The target is a DUF493 domain-containing protein from Gammaproteobacteria, possibly a single domain of it.

Target sequence: MARKTDASQDTLLEFPCDYPVKVFGGNTPDFTRHVRDLLAPIIGVVADDAVDTRMSKGNRYLAVTIRFEATSKDQVDAVYEALTADTRVVMAL

Starting antibody Fv, numbered sequentially along each chain: VH: QVQLVQSGPEVKKPGTSMKISCKASGFKHFPQEIQWVRQARGQRLEWIGWIKKKRGQSNYAQKFQERVTITRDMSTSTAYMELSSLRSEDTAVYYCAAFFKFGEEFEYWGQGTLVTVSS VL: DIQMTQSPSSLSASVGDRVTITCRASQSDDLIVNWYQQKPGRAPKLLIYADEDKESGVPSRFSGSGSGTDFTLTISSLQPEDFATYYCQQAYSSLWTFGQGTKLEIK

Predicted complex (target, then binder):
Amino acid sequence: MARKTDASQDTLLEFPCDYPVKVFGGNTPDFTRHVRDLLAPIIGVVADDAVDTRMSKGNRYLAVTIRFEATSKDQVDAVYEALTADTRVVMAL
Amino acid sequence: QVQLVQSGPEVKKPGTSMKISCKASGFKHFPQEIQWVRQARGQRLEWIGWIKKKRGQSNYAQKFQERVTITRDMSTSTAYMELSSLRSEDTAVYYCAAFFKFGEEFEYWGQGTLVTVSS
Amino acid sequence: DIQMTQSPSSLSASVGDRVTITCRASQSDDLIVNWYQQKPGRAPKLLIYADEDKESGVPSRFSGSGSGTDFTLTISSLQPEDFATYYCQQAYSSLWTFGQGTKLEIK
Repeated sequence: MARKTDASQDTLLEFPCDYPVKVFGGNTPDFTRHVRDLLAPIIGVVADDAVDTRMSKGNRYLAVTIRFEATSKDQVDAVYEALTADTRVVMAL
Repeated sequence: QVQLVQSGPEVKKPGTSMKISCKASGFKHFPQEIQWVRQARGQRLEWIGWIKKKRGQSNYAQKFQERVTITRDMSTSTAYMELSSLRSEDTAVYYCAAFFKFGEEFEYWGQGTLVTVSS
Repeated sequence: DIQMTQSPSSLSASVGDRVTITCRASQSDDLIVNWYQQKPGRAPKLLIYADEDKESGVPSRFSGSGSGTDFTLTISSLQPEDFATYYCQQAYSSLWTFGQGTKLEIK
């Protein structure tokens, strides 16, 4: 969403909630597993059906979506801190 | 209201330094990452670097590596970008920006700070 | 550093036209390309991220694609509000590089 949130909040989420995190990285066979392993200490092990992997049209990279039950803003922040620190993650949304 | 508020315009002489502030106003938490970009009149956007919330880790474009320092002060929710050894080519509008994903995509840009370097 | 070369540098077109702007990266591994729209006196605005995904609220006439080192932004039917400068931007491990921009003008 390119739009601004209103002035009363920096998040619209009420916790707990279902949260989809999108992670982009190189098109390698192990990237989805890498992302799952990276996040497991923060969000636990999620079911296989909570993970969706999409290849870009040009086959340049994978977009991995992991849906988890987010329990707090601090948990979501920790997820993005881990993702942005990882060298194989090109972008996270 | 949530916005990035930058310090006002500056006029500087060559060889001096300038430092721009970027206050994260109305944010519940300091942004995970603040980006700095500049644009000279009629020229392309040029990335300068970023600073992260955690531990204040920063990284810079190779072109600026020797002259830029990006810092932040968590107590005032403010990021800073300092550019030293100014040259006339550094005349530009400088922007800070925050891109964080938290349930939804959004982006925030500061209003821009014009820095003019002239003798 | 990865270099991004846009073409054309400027383009004249009419309302209703289909336009394509291209951006070439100096290398293709593990990079992502985003597209920004910028109007005079304004900060840039994200349109397309990750080569092909639209930012929320972006009209359906905008689309992006990438193959190898070549990336495109397409506007299927120009509207008056689309006349602006467009930038591609690569992201690699949070390192950014912008293309030189394409100025899209009314014919």

All structures and outcomes below are a structural model's predictions, unverified by measurement.

## Mutant 1: heavy-chain F102A

F102, in CDR-H3, rested against target L13 and K73. The F102A form was predicted to perform worse than the starting design, which remained the incumbent. The model could not place the mutant reliably, probably because a methyl group cannot cover the nonpolar surface that the ring did.

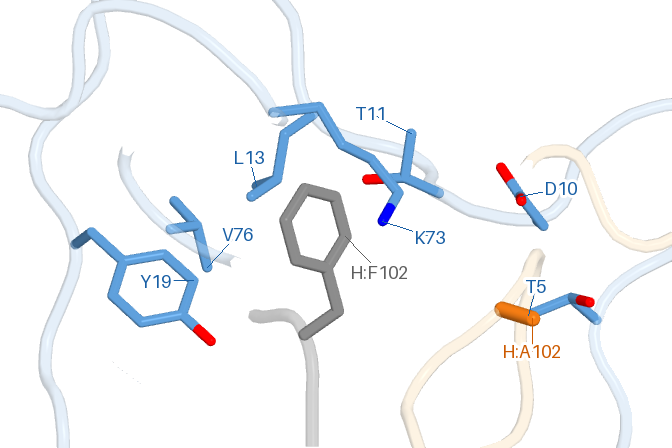
Heavy-chain F102A laid onto the earlier pose near target L13 and K73, with the old side chain gray, the new one orange and target residues blue. These views use one predicted model apiece and draw its polar contacts as dashes; the description keeps to bonds found in a majority of the models.

## Mutant 2: heavy-chain F100Y/K101Y

In CDR-H3, F100 had no stable contact and K101 lay against target L93. Relative to the incumbent, F100Y/K101Y made a better predicted binder, and both mutations were carried forward.

Y100 still had no partner, but Y101 met target V76, D77 and Y80 and hydrogen-bonded to D77. Heavy-chain H29 also bonded to D77, while heavy-chain Q32 and K53 lost their bonds to it. Tyrosine's ring and hydroxyl plausibly suited this partly polar helix face, though neither mutation was tested alone.

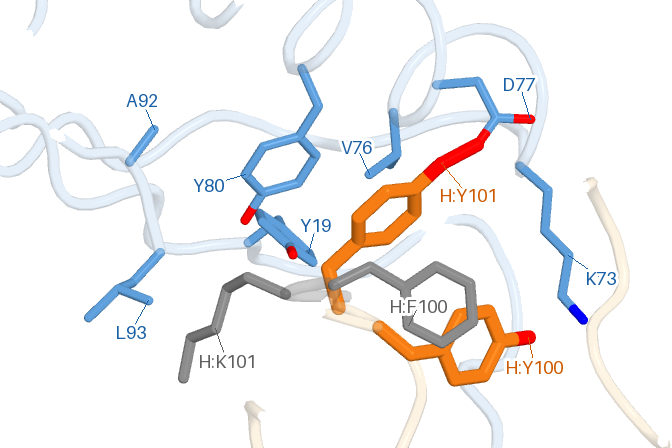
Heavy-chain F100Y/K101Y with target V76, D77, Y80 and L93.

## Mutant 3: light-chain D30E

D30, in CDR-L1, touched target G26. The variant was predicted to bind about as tightly as the incumbent and was not kept. E30 made the same contact with the same charge, suggesting room for either length. Heavy-chain Q32 and K53 regained their bonds to target D77, without a net benefit.

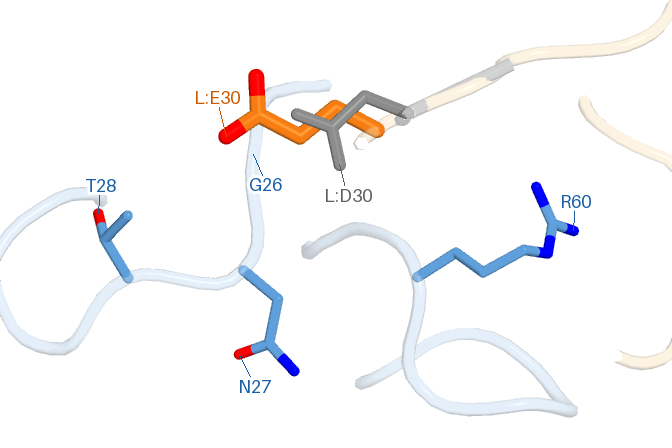
Light-chain D30E near target G26 and R60.

## Mutant 4: heavy-chain F99L and light-chain Y49Q

F99, in CDR-H3, contacted target Y80 and L93, and framework residue Y49 also met L93. The pair came out weaker than the incumbent in the prediction and was dropped. No dependable pose emerged. Removing two rings around L93 may have exposed a hydrophobic patch, but the cost could not be assigned to either mutation.

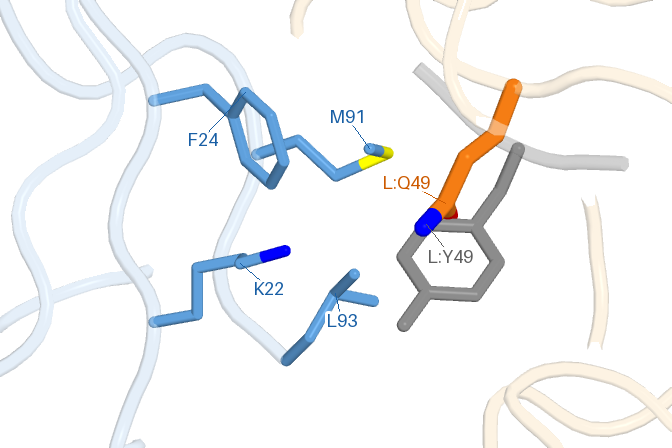
Light-chain Y49Q with target K22, F24, M91 and L93.

## Mutant 5: light-chain I32L

I32, in CDR-L1, sat among target F24, Y61, V90 and M91. The I32L form was computed to perform worse than the incumbent and was set aside. Its placement was uncertain. Leucine is similarly hydrophobic but branches farther from the backbone, so shape may have mattered in this design.

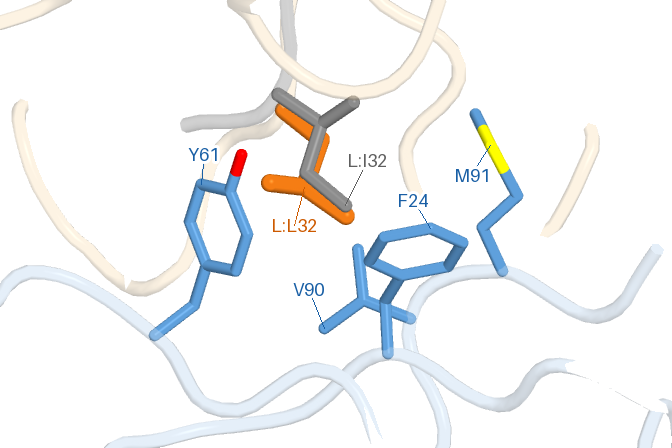
Light-chain I32L among target F24, Y61, V90 and M91.

## Mutant 6: light-chain L31I/Y49R

L31, in CDR-L1, only grazed target R60 and Y61, while Y49 lay against target L93. Together the mutations made a far poorer predicted binder than the incumbent and were discarded. The model settled on no clear pose. Arginine may have been ill suited to the nonpolar surface near L93, although L31I could also have contributed.

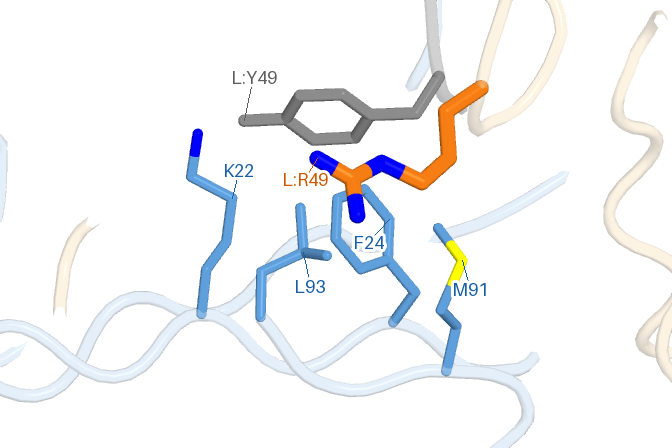
Light-chain Y49R with target K22, F24, M91 and L93.

## Mutant 7: light-chain D51V/E52S

In CDR-L2, D51 formed a salt bridge with target R60, and E52 another with target R54. The variant was predicted to bind far less tightly than the incumbent and was rejected. It could not be positioned with confidence. Neither replacement carries a charge, so both arginines presumably lost their partners.

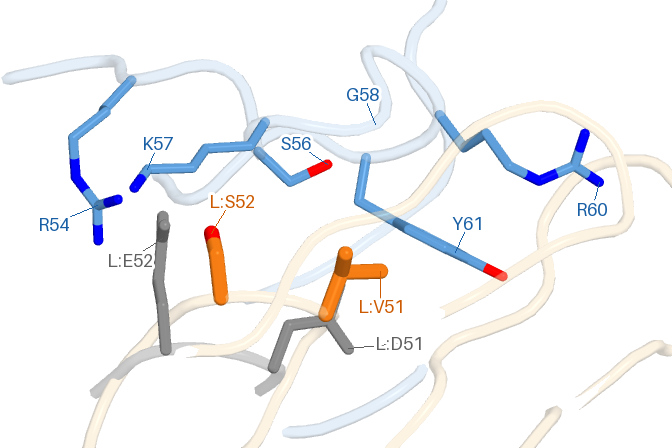
Light-chain D51V/E52S near target R54, K57 and R60.

## Mutant 8: heavy-chain Q32M

Q32, in CDR-H1, leaned on target E81. The modelled binding of Q32M was weaker than the incumbent's, which therefore stayed. There was no trustworthy pose to inspect. Methionine lacks glutamine's hydrogen-bond donor, a likely drawback beside the target's acidic D77 and E81.

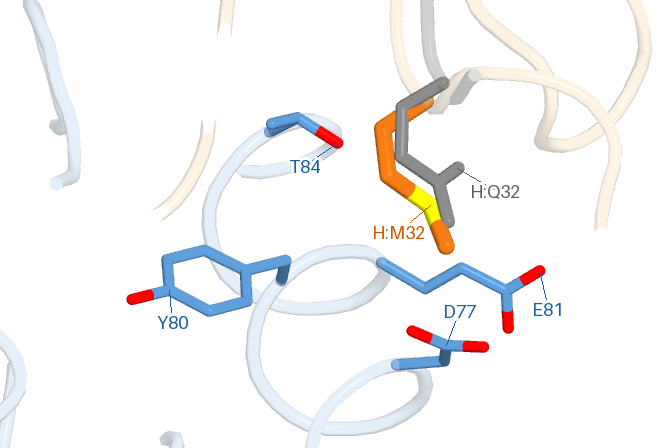
Heavy-chain Q32M near target D77, Y80, E81 and T84.

## Mutant 9: heavy-chain G103S

G103, in CDR-H3, had no lasting contact with the target. The G103S form was predicted to perform on a par with the incumbent and was not adopted. Serine just brushed target R3, so this pose apparently had room for a small side chain but little use for one.

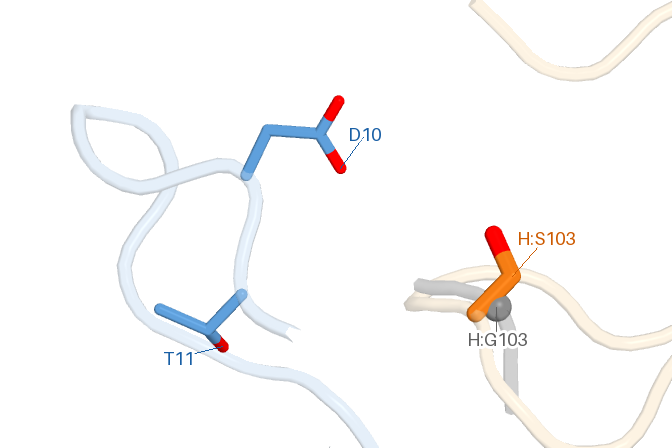
Heavy-chain G103S with target D10 and T11.

## Mutant 10: light-chain D51S

This mutation replaced only D51, the salt-bridge partner of target R60. It made a poorer predicted binder than the incumbent and was dropped. The pose was again unresolved. With light-chain E52 intact, the result suggested that the acid at 51 mattered in its own right and that a hydroxyl was no substitute.

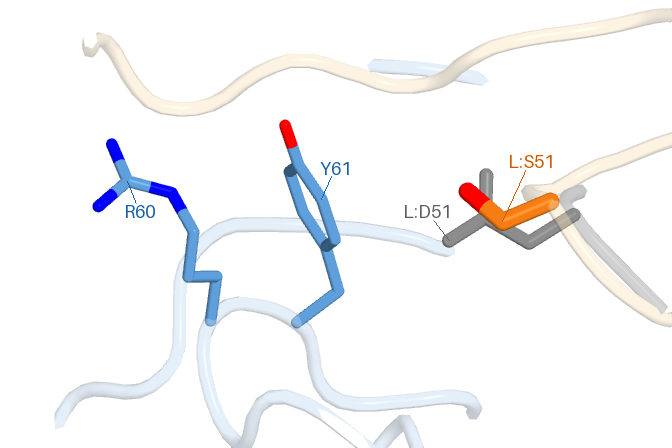
Light-chain D51S beside target R60 and Y61.

## Mutant 11: heavy-chain Y101W/F102Y

Y101 contacted target V76, D77 and Y80, with a hydrogen bond to D77, and F102 touched target L13, K73 and V76. The variant was expected to bind less tightly than the incumbent and was not retained. No reliable arrangement was found. Tryptophan's bulk, the loss of the hydroxyl at 101, or a new hydroxyl in the nonpolar surroundings of 102 could each have been responsible.

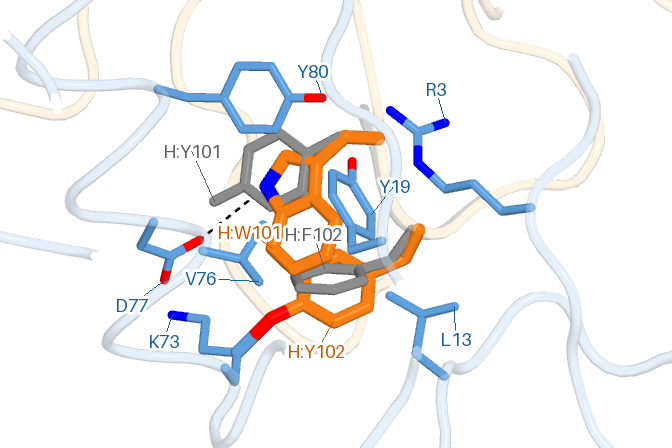
Heavy-chain Y101W/F102Y with target L13, K73, V76, D77 and Y80.

## Mutant 12: heavy-chain E105I

E105, in CDR-H3, made no consistent contact. Predicted binding was far stronger with E105I, and this mutant became the incumbent.

The pose shifted, and I105 settled against target L93. Heavy-chain Y100 reached target D10, and heavy-chain H29 let go of D77. Heavy-chain K53 recovered its salt bridge with D77 but came close to the like-charged target K73. Replacing an unpaired acid with a hydrophobic side chain probably helped bury L93, though the wider rearrangement may have supplied part of the gain.

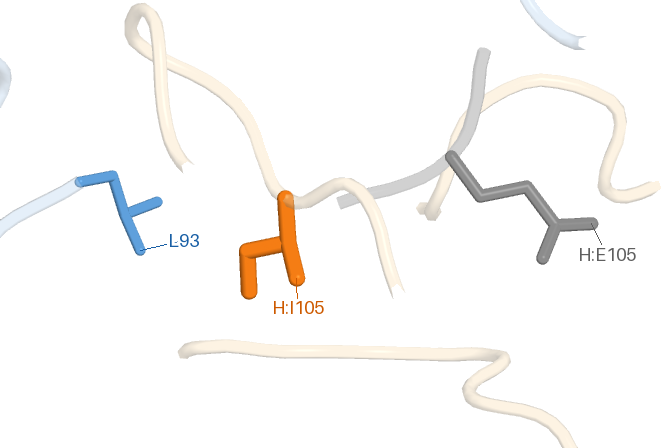
Heavy-chain E105I beside target L93, with the old binder laid onto the new pose.

## Mutant 13: heavy-chain G103A

In the shifted pose, G103 made backbone-to-backbone hydrogen bonds with target P20 and L93. The G103A form was predicted to perform worse than the incumbent and was discarded. Alanine touched P20 but lost those bonds. Serine had been tolerated before the shift, so glycine probably became valuable only once the loop lay this close to the target backbone.

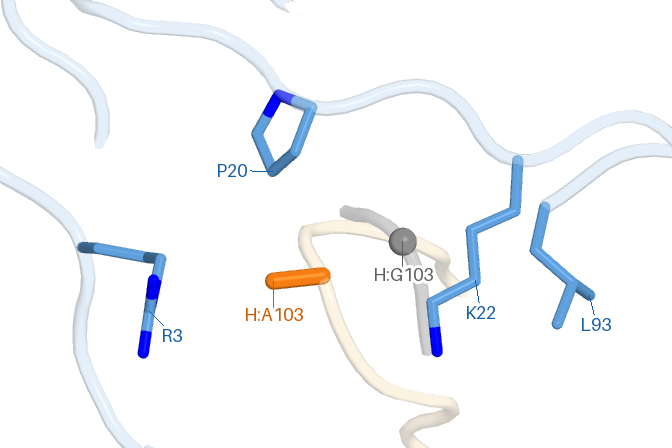
Heavy-chain G103A near target P20, K22 and L93.

## Mutant 14: heavy-chain E104Y and light-chain I32L

E104, in CDR-H3, skimmed target L93, and I32 sat among target F24, Y61, V90 and M91. The pair made a predicted binder equivalent to the incumbent and was not carried forward.

Y104 remained marginal and L32 kept all of isoleucine's partners, while some heavy-chain contacts with target S8, D10 and T11 disappeared. Leucine could thus fit here despite its earlier result. The contacts did not reveal whether the new pose or E104Y made the difference.

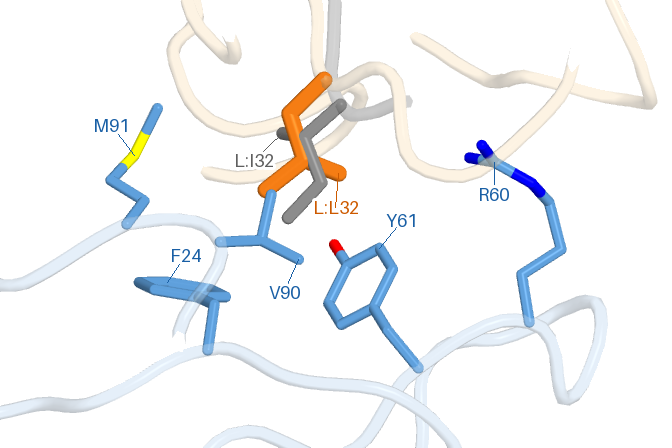
Light-chain I32L with target F24, R60, Y61, V90 and M91.

## Mutant 15: heavy-chain K53I and light-chain A91G

K53, in CDR-H2, paired with target D77 but lay near target K73. A91, in CDR-L3, had no regular partner. The variant was predicted to bind more tightly than the incumbent and replaced it.

Neither new residue held a steady contact. However, heavy-chain H29 hydrogen-bonded to the target L13 backbone and touched F15, and the heavy-chain F30 backbone bonded to target K73. Relief of the repulsion between lysines may have outweighed the lost salt bridge, but an effect of A91G could not be excluded.

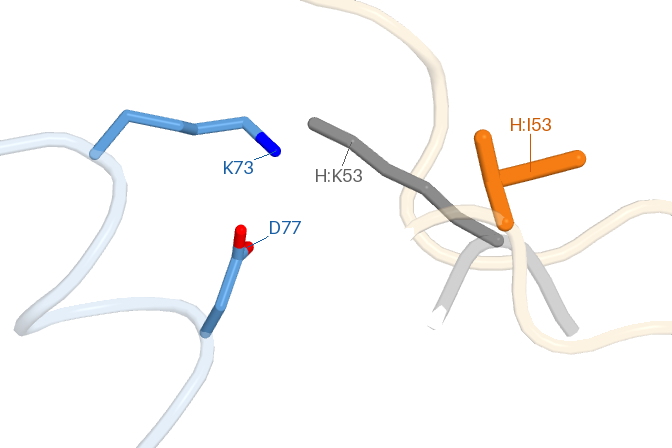
Heavy-chain K53I near target K73 and D77.

## Mutant 16: light-chain D51G/Y92D

D51 paired with target R60 and touched Y61. Y92, in CDR-L3, covered target T84, V90, M91 and A92 and hydrogen-bonded to the A92 backbone. The prediction was weaker binding than the incumbent's, so neither mutation was kept.

Both positions lost their contacts, and the light-chain L31 backbone lost its bond to R60. Removing the salt bridge and putting a short acid on a largely nonpolar patch probably both hurt, in unknown proportions.

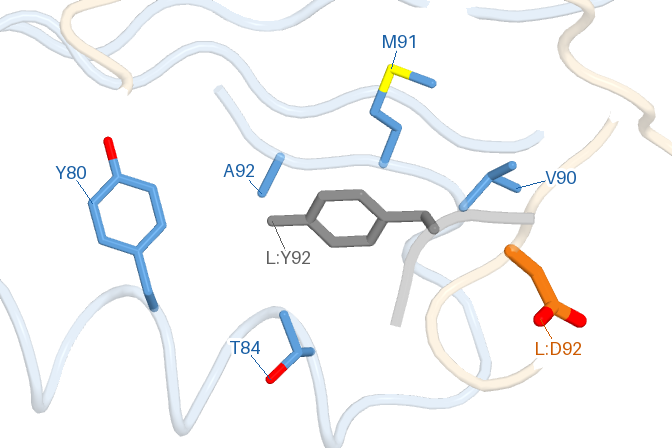
Light-chain Y92D near target T84, V90, M91 and A92.

## The resulting design

The best design was mutant 15, carrying heavy-chain K53I/F100Y/K101Y/E105I and light-chain A91G. It was predicted to bind far better than the start, with moderate confidence in the modelled interface.

Final sequence: VH: QVQLVQSGPEVKKPGTSMKISCKASGFKHFPQEIQWVRQARGQRLEWIGWIKIKRGQSNYAQKFQERVTITRDMSTSTAYMELSSLRSEDTAVYYCAAFYYFGEIFEYWGQGTLVTVSS VL: DIQMTQSPSSLSASVGDRVTITCRASQSDDLIVNWYQQKPGRAPKLLIYADEDKESGVPSRFSGSGSGTDFTLTISSLQPEDFATYYCQQGYSSLWTFGQGTKLEIK

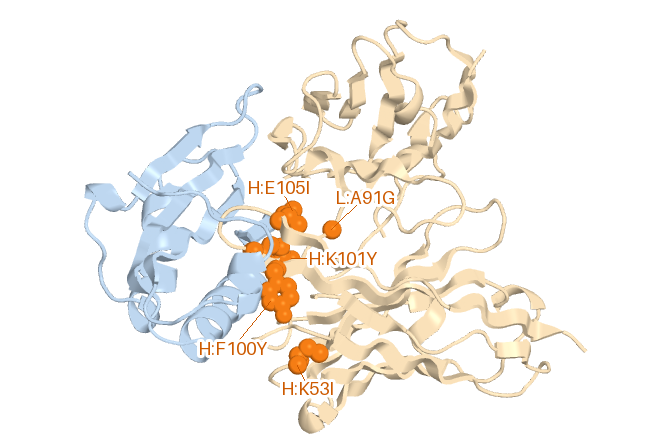
The final complex, with the target pale blue, the binder pale orange and side chains that differ from the start as orange spheres.

## What the target wants

The predictions favored hydrophobic cover for target L93 and its neighbors. Heavy-chain I105 gave the largest single step, joining heavy-chain Y101 and light-chain Y49 there. Heavy-chain F102 ended against target L13, Y19 and P20, while light-chain I32 and Y92 shared target V90 and M91. In the final pose, glycine was preferred at heavy-chain 103, where backbone met backbone.

The charged edges favored complementary partners: acids at light-chain 51 and probably 52 for target R60 and R54, and a polar residue such as heavy-chain Q32 near target D77.

The predictions argued against shrinking heavy-chain F102, neutralizing light-chain D51, or adding a side chain at heavy-chain 103 in the final pose. More tentatively, since the evidence came from paired mutations, they disfavored replacing light-chain Y49 or Y92 with polar or charged residues, enlarging heavy-chain 101 and 102 together, and leaving a positive charge close to target K73.